User: The target is a DUF4913 domain-containing protein from Streptomyces: MLYLGGHDYEDALFQLVEWTHNVLLPVYGREVTSTALWCSRWWEHPEAVAQLHGLWLAWAELSNPAQDMTGPAAWHRDFLGPVMATLRDPMGPFAGCKPGNHRPKDVPQMESPFVAADG

The starting design is a 64-residue minibinder: GNERIIRTMERFRRRFMDLVRQLMEAMERGDSEDRIEYLAFEVETYAGALELGAKILARRAAEN

Structure prediction before any mutation:
């Protein structure tokens, strides 16, 4: 969703939240542990949003067996597995998040070499 | 658009209320800590999703 802005971003984001909680997590969600993280406010993590949005688009492409009978298997192997492994990783996008204690990602200071002269 | 967001929020509200009831019943029965933590996490998630929807709609209303 990095290519969207304004109302288009908001509409896509809320549809992604709906898909994630109605389709993805009821089947593939796991208990949150110190070795398998998940953030209850994941939509506040841009990397997680981007990863889940890509997973959602791949689902739309690969879930129709009328197009490709091997598509669902490819989705699990090529997209679901890697994406969920990244998100659950203790060093991943949700590092520092705990149940009831959401911590937004600390972004590197990209403006350090590009600080605007405005002051 | 807004109508879809509102319909999804209605669905999330129903799930949120059901999870709150399950959490209250689990506390009364003395269910396991794991069960209670799971229910509390789910309540927090849906509360957050409703907050997101409400913020989007409020921002759009302010644009008029």
């Amino acid at each position: 969703m990095l290519y969207l802005g304004g109302h288009d971003y908001e509409d896509a984001l809320f549809q992604l939240v709906e898909w994630t909680h109605n389709v993805l997590l009821p089947v593939y969600g796991r208990e949150v542990t110190s070795t398998a993280l998940w953030c209850s406010r994941w939509w506040e993590h841009p990397e997680a949003v981007a990863q889940l949005h890509g997973l959602w688009l791949a689902w739309a492409e690969l879930s129709n067996p009328a197009q490709d009978m091997t598509g669902p298997a490819a989705w699990h192997r090529d997209f679901l597995g890697p994406v969920m492994a990244t998100l659950r990783d203790p060093m991943g996008p949700f590092a520092g998040c705990k149940p009831g204690n959401h911590r937004p990602k600390d972004v590197p200071q990209m403006e350090s070499p590009f600080v605007a002269a405005d002051g | 658009g807004n109508e879809r967001i509102i319909r999804t929020m209605e669905r999330f509200r129903r799930r949120f209320m059901d999870l709150v009831r399950q959490l209250m019943e689990a506390m009364e029965r003395g269910d396991s800590e794991d069960r209670i933590e799971y229910l509390a996490f789910e309540v927090e998630t849906y509360a957050g999703a409703l907050e997101l929807g409400a913020k989007i709609l409020a921002r759009r209303a302010a644009e008029n």

Where do they meet?

Reply: The binder's first helix lies against target Phe14, Gln15, Val17 and Glu18. Its second runs from a target loop region around Trp38, Ser40 and Arg41, past Trp43, to His7, Glu10 and Asp11. All structures and effects here are predictions, with no binding measurements behind them. Each mutant alters the binder and is compared with the template, the best design so far.

User: Tell me whether p.Thr8Asn, p.Phe12Tyr, p.Phe41Thr and p.Arg59Tyr together affect binding.

Reply: They seem to: predicted binding weakens greatly, and no reliable complex emerges. In the template, Thr8 hydrogen-bonds to target Glu18, Phe12 covers target Phe14 and Val17, Phe41 nestles into the target loop, and Arg59 pairs with target Glu10. Any of these changes could be responsible.

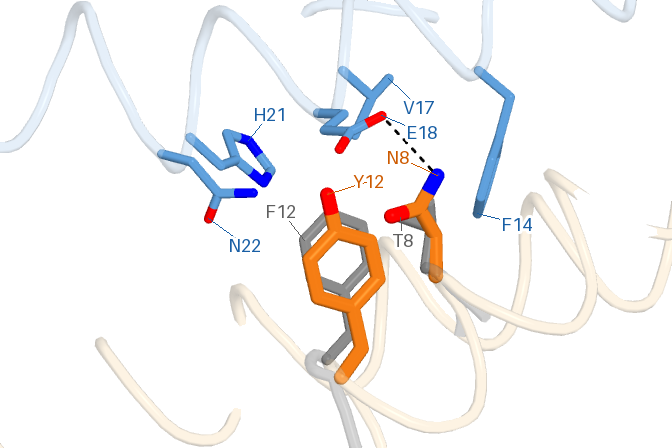
p.Phe12Tyr and p.Thr8Asn near target Phe14, Val17 and Glu18, with old side chains gray, new ones orange and target residues blue. Here and below, any dashes link polar atoms that lie close in one sampled model; a bond that most other predictions lack is treated as absent in the text.

User: Which direction does binding move with p.Asp34Gln?

Reply: Nowhere; the prediction stays about flat. Asp34, on the second helix, sits near the like charge of target Glu31. Neutral glutamine hydrogen-bonds to it instead, but that is apparently too little to change the template.

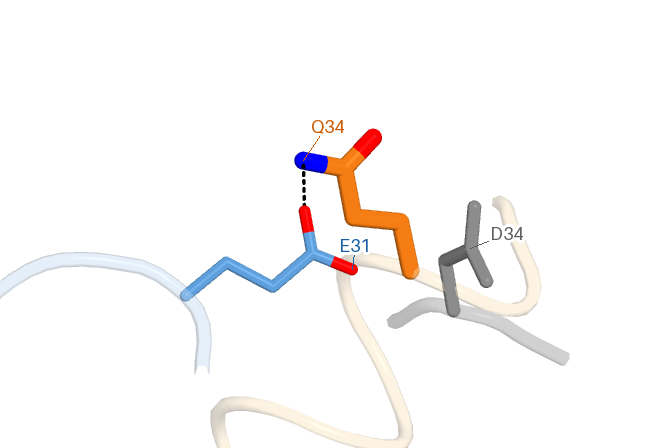
p.Asp34Gln beside target Glu31.

User: Is binding lost with p.Phe12Ile?

Reply: Yes, predicted binding declines. The phenylalanine ring rests against target Phe14, Val17 and Glu18, whereas isoleucine only grazes that surface. It is hydrophobic too, but probably too short to fill the space.

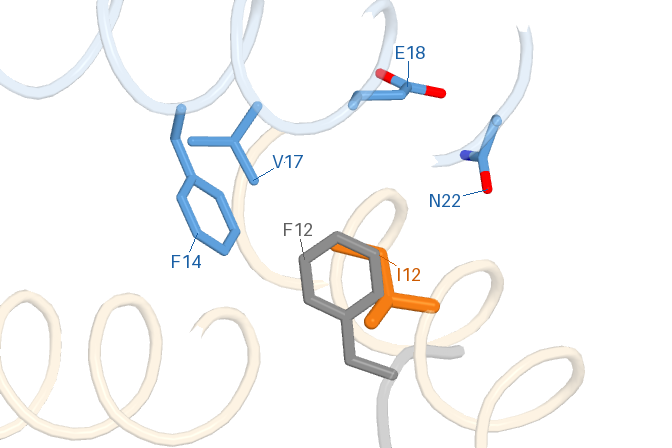
p.Phe12Ile near target Phe14, Val17, Glu18 and Asn22.

User: Tell me whether p.Arg4Ser affects binding.

Reply: It seems to: modelled binding weakens. Arg4, early in the first helix, lies along target Gln15 and hydrogen-bonds to it. Serine hardly reaches, suggesting that length matters here.

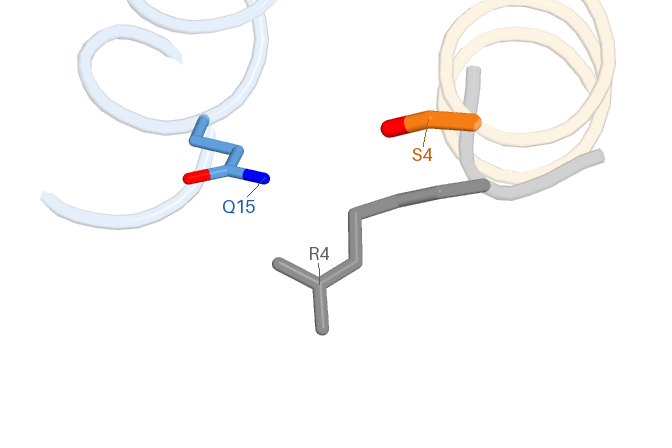
p.Arg4Ser beside target Gln15.

User: Which direction does binding move with p.Gly1Ala, p.Thr45Ser, p.Leu52Ala and p.Gly53Ala?

Reply: Sharply downward in the prediction, with no dependable placement of the binder. Gly1, Thr45 and Gly53 only brush the target, while Leu52 sits among target Leu13, Phe14 and Trp43. Trimming that leucine is a plausible cause, though it isn't tested alone.

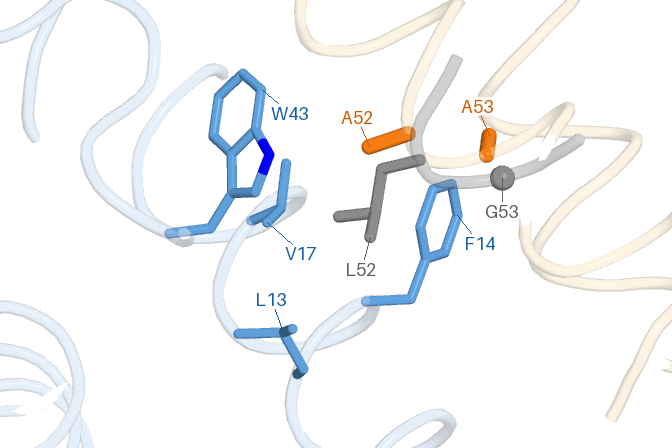
p.Leu52Ala and p.Gly53Ala near target Leu13, Phe14, Val17 and Trp43.

User: Is binding lost with p.Gly48Asn?

Reply: No, it's predicted to improve. Glycine, midway along the second helix, offers almost nothing to target Arg41 and Trp43. Asparagine rests against both and hydrogen-bonds to target Arg41 and Ser40, including the serine's backbone. An amide can donate and accept hydrogen bonds, which likely suits this polar loop. This mutant becomes the template.

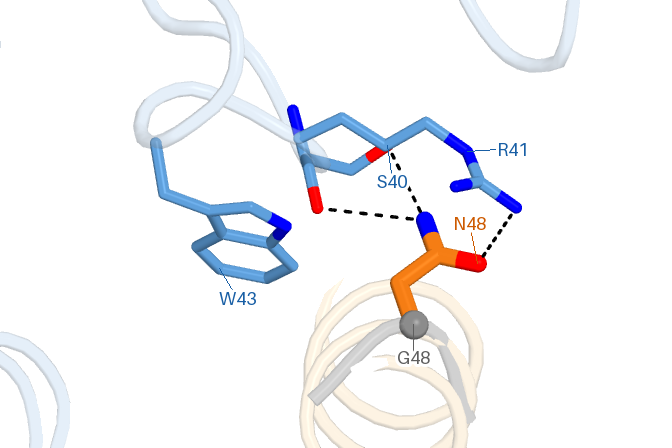
p.Gly48Asn among target Ser40, Arg41 and Trp43.

User: Tell me whether p.Arg11Lys, p.Phe12Leu, p.Glu51Gln and p.Ile56Ala affect binding.

Reply: They seem to: computed binding falls steeply, and the binder's position becomes uncertain. Arg11 and Glu51 form salt bridges with target Glu18 and Arg41, and Ile56 leans on target Glu10. Losing the Phe12 ring may hurt, as it does with isoleucine, but the effects can't be separated.

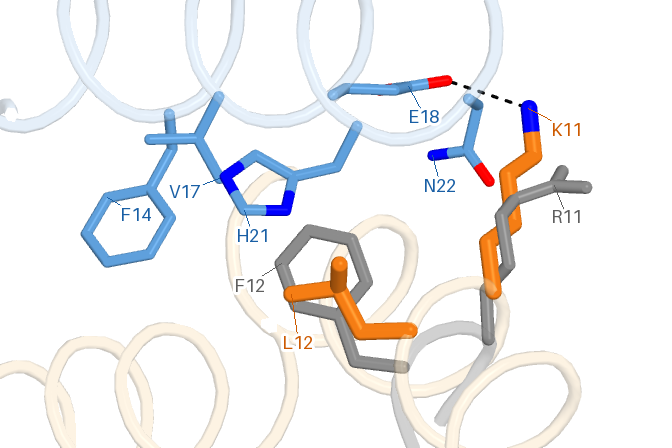
p.Phe12Leu and p.Arg11Lys near target Phe14, Val17, Glu18, His21 and Asn22.

User: Which direction does binding move with p.Asp34Arg?

Reply: Upward, by prediction. Asp34 has no lasting contact in this template, while arginine lies against target Glu31 and forms a salt bridge. Since neutral glutamine makes no clear difference, the opposite charge and longer reach probably matter. Arg34 joins the template.

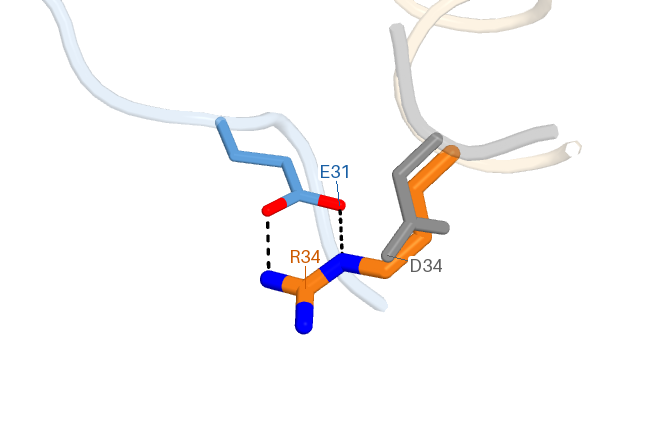
p.Asp34Arg beside target Glu31.

User: Is binding lost with p.Gly53Leu?

Reply: Yes, modelled binding declines. Leucine makes firm contact with target Phe14, which glycine only skims, but binder Met9 and Phe12 lose their hold on that ring, and Arg4 shifts onto it from target Gln15. In this template, the new contact seems not to repay the rearrangement.

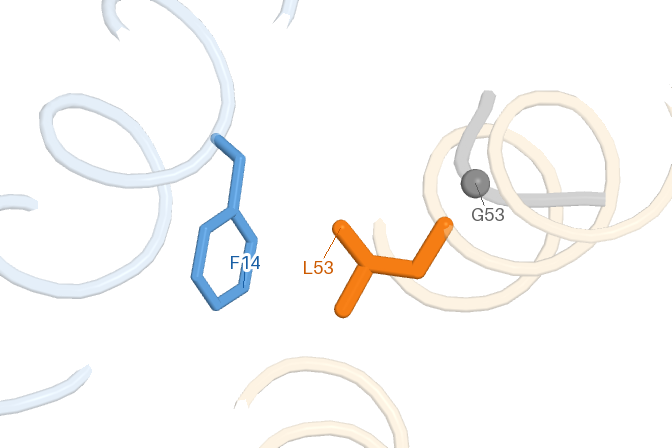
p.Gly53Leu beside target Phe14.

User: Tell me whether p.Ala47Gly affects binding.

Reply: It doesn't appear to in the prediction. Neither residue has a steady target contact. A hydrogen bond from binder Arg11 to target Asn22 disappears without evident cost, and the template keeps Ala47.

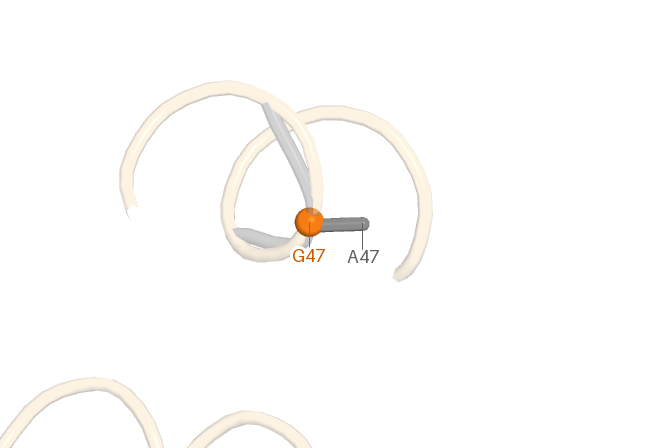
p.Ala47Gly, with no target residue close enough to draw.

User: Which direction does binding move with p.Gly1Ser, p.Arg11Gln, p.Arg34Asp and p.Arg60Asn?

Reply: Downward, as modelled. Position 1 has little contact either way, and Gln11 keeps the hydrogen bond to target Asn22. Asp34 gives up the salt bridge to target Glu31, and Asn60 those to target Glu10 and Asp11. Reversing the favorable Arg34 mutation probably contributes; the part played by Asn60 is unclear.

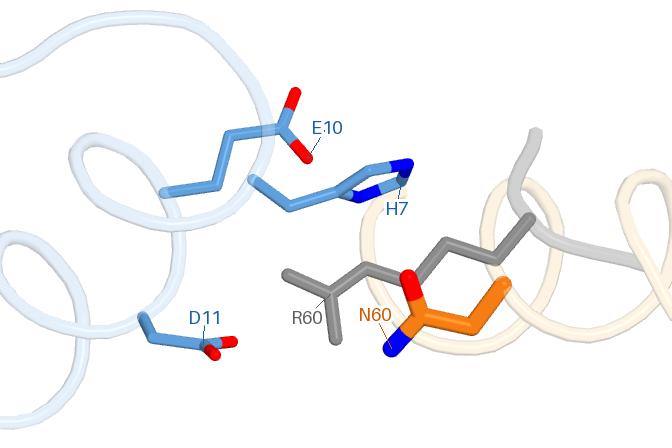
p.Arg60Asn near target His7, Glu10 and Asp11.

User: Is binding lost with p.Arg4Asp, p.Arg34Val, p.Phe41Tyr and p.Leu52Gln?

Reply: Yes, predicted binding drops heavily, leaving no trustworthy arrangement. The arginines that pair with target Glu18 and Glu31 are gone. Polar groups also arrive where Phe41 meets target Val32, Trp38 and Pro99, and where Leu52 meets target Trp43. Each is a plausible liability.

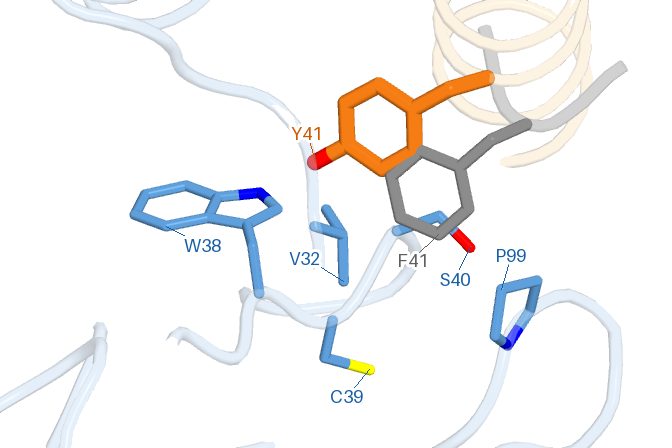
p.Phe41Tyr near target Val32, Trp38, Cys39, Ser40 and Pro99.

User: Tell me whether p.Phe12Trp, p.Arg34Tyr, p.Ala49Tyr and p.Leu52Ile affect binding.

Reply: They seem to: computed binding weakens greatly. Trp12 keeps the old contacts, Ile52 stays against target Phe14 and Trp43, and Tyr49 adds target Val17 and a hydrogen bond to target His21. Tyr34 loses the salt bridge to target Glu31, and binder Phe41 slips off target Val32. Crowding is possible, but the contacts don't fully explain so large a fall.

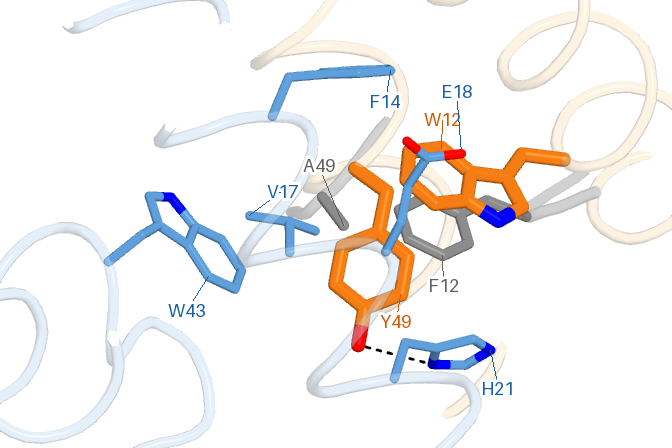
p.Phe12Trp and p.Ala49Tyr near target Phe14, Val17, Glu18, His21 and Trp43.

User: Which direction does binding move with p.Glu10Arg, p.Tyr38His, p.Ala49Leu and p.Gly53Leu?

Reply: Upward in the prediction, and all four enter the template. Position 10 stays out of contact. His38 reaches target Glu31, which tyrosine doesn't steadily do, and Leu49 extends alanine's contact with target Trp43 to His21. Leu53 again displaces binder Met9 and Phe12 from target Phe14. It is unfavorable alone, so its companions presumably offset or accommodate it, though none can be singled out.

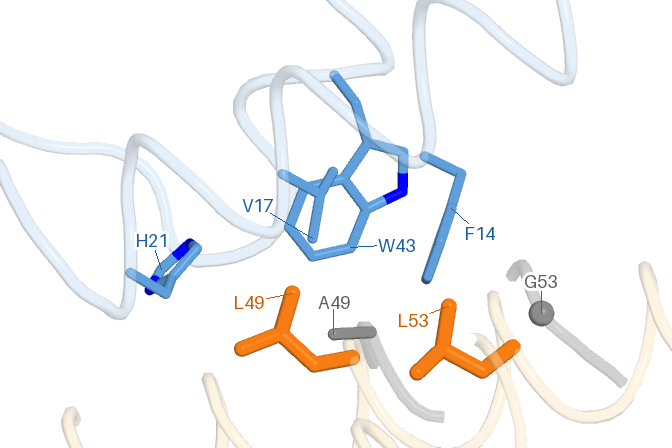
p.Ala49Leu and p.Gly53Leu near target Phe14, Val17, His21 and Trp43.

User: Is binding lost with p.Glu3Arg?

Reply: No, it's predicted to be preserved. Neither side chain at this first-helix position engages the target, so the reversed charge has no steady partner. The template stays.

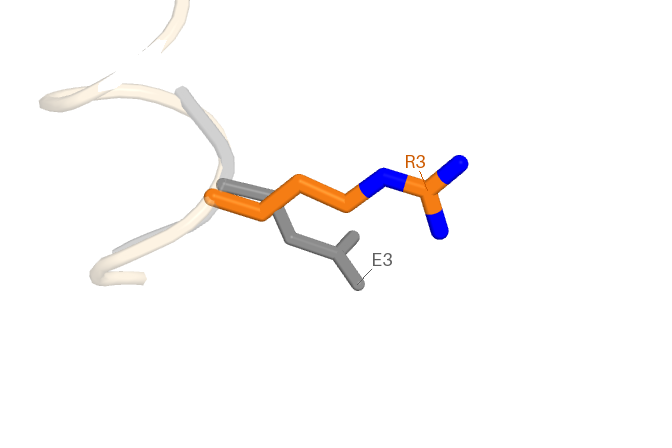
p.Glu3Arg, with no target residue close enough to draw.

User: Tell me whether p.Phe16His, p.Met24Ala, p.Ile56Met and p.Arg60Asn affect binding.

Reply: They seem to: modelled binding improves, making this the template. Positions 16 and 24 lack target contacts before and after. Ile56 leans on charged target Glu10, whereas flexible methionine reaches target Leu13 and Phe14, a better hydrophobic match. Binder Arg15 also gains hydrogen bonds to target Asn22 and the His21 backbone as Arg11 withdraws. These gains may outweigh the salt bridge to target Asp11 lost with Asn60, but the credit belongs to the set.

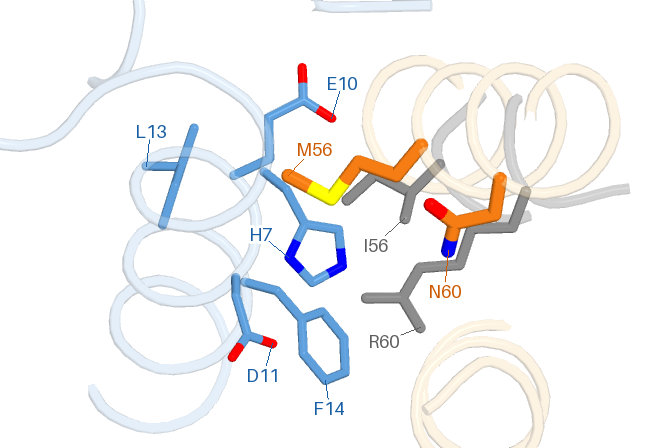
p.Ile56Met and p.Arg60Asn near target His7, Glu10, Asp11, Leu13 and Phe14.

User: Which direction does binding move with p.Leu52Met?

Reply: Nowhere; the computed result is about level. Methionine keeps leucine's contact with target Trp43 and adds target Val17. Either hydrophobic side chain seems adequate, and Leu52 stays.

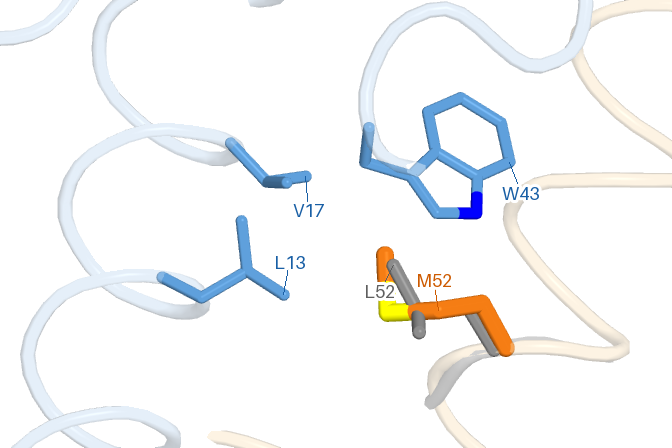
p.Leu52Met near target Leu13, Val17 and Trp43.

User: Is binding lost with p.Arg15Trp, p.Glu51Leu, p.Arg59Trp and p.Glu63Trp?

Reply: Yes, predicted binding declines. Trp15 drops the hydrogen bonds to target His21 and Asn22. Leu51 loses the salt bridge to target Arg41, and binder Asn48 loses its hydrogen bond there too. Trp59 touches target Glu10 but can't pair with its charge, and position 63 still just skims target His7. Hydrophobic bulk seems a poor substitute for these polar links.

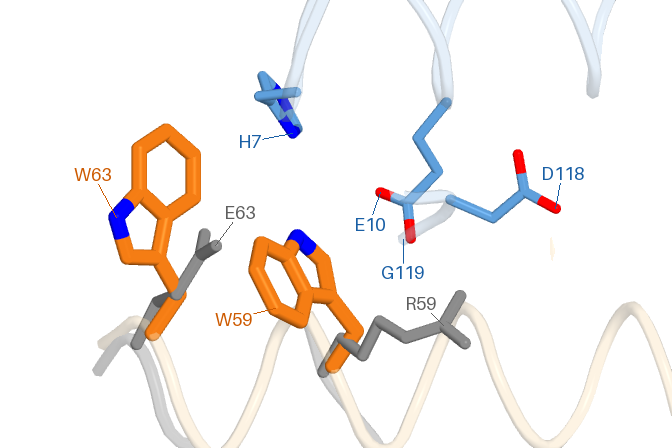
p.Arg59Trp and p.Glu63Trp near target His7, Glu10, Asp118 and Gly119.

User: Tell me whether p.Arg11Leu, p.Glu37Ala, p.His38Tyr and p.Asn60Arg affect binding.

Reply: They don't appear to in the prediction, so the template stands. Arg60 regains salt bridges to target Glu10 and Asp11, while Tyr38 loses histidine's contact with target Glu31. Positions 11 and 37 have little or no contact either way. The effects may cancel, or all be small.

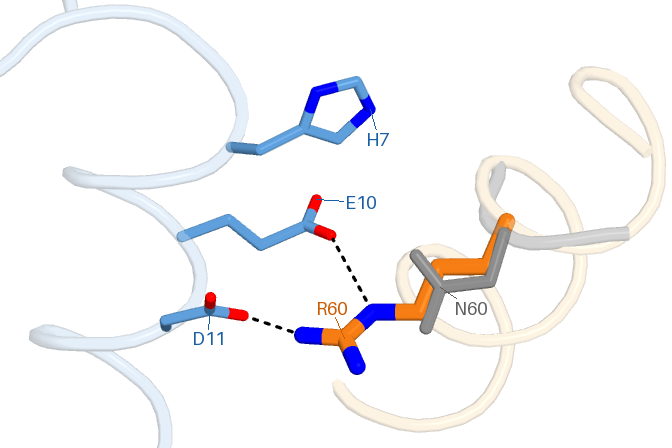
p.Asn60Arg near target His7, Glu10 and Asp11.

User: Which design comes out best overall?

Reply: The last template, whose interface is confidently modelled and whose predicted binding is far better than the starting design's. It carries p.Glu10Arg, p.Phe16His, p.Met24Ala, p.Asp34Arg, p.Tyr38His, p.Gly48Asn, p.Ala49Leu, p.Gly53Leu, p.Ile56Met and p.Arg60Asn.

Its sequence is: GNERIIRTMRRFRRRHMDLVRQLAEAMERGDSERRIEHLAFEVETYANLLELLAKMLARNAAEN

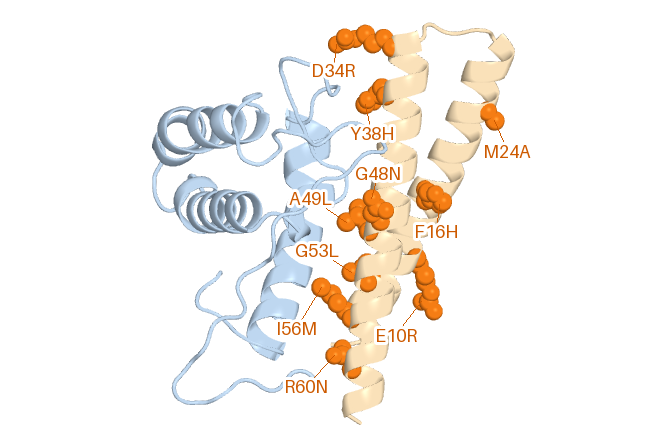
The final complex, with the target pale blue, the binder pale orange and side chains that differ from the start as orange spheres.

User: What does this target want from a binder?

Reply: The predictions favor a hydrophobic center with matched polar partners around it. Binder Phe12, Leu49, Leu52, Leu53 and Met56 cover target Leu13, Phe14, Val17, His21 and Trp43, while binder Phe41 fills the loop region by target Trp38 and Pro99. Position 12 prefers its ring to isoleucine, and position 52 accepts leucine or methionine. Support for Phe41, Leu49 and Met56 comes only from contacts and combined mutations.

The clearest predicted gains are an amide at binder position 48, bonding to target Ser40 and Arg41, and arginine at 34, opposite target Glu31. The modelled interface also favors a long side chain at binder position 4, where arginine ends up paired with target Glu18. Binder Arg15, Glu51 and Arg59 are worth keeping for target Asn22, Arg41 and Glu10, respectively.

The predictions discourage shortening binder residues 4 or 12, adding Leu53 in isolation, and swapping several polar links for hydrophobic bulk. Mutants that shrink or add polarity to Phe41 or Leu52 also fare very poorly in prediction, though always alongside other mutations.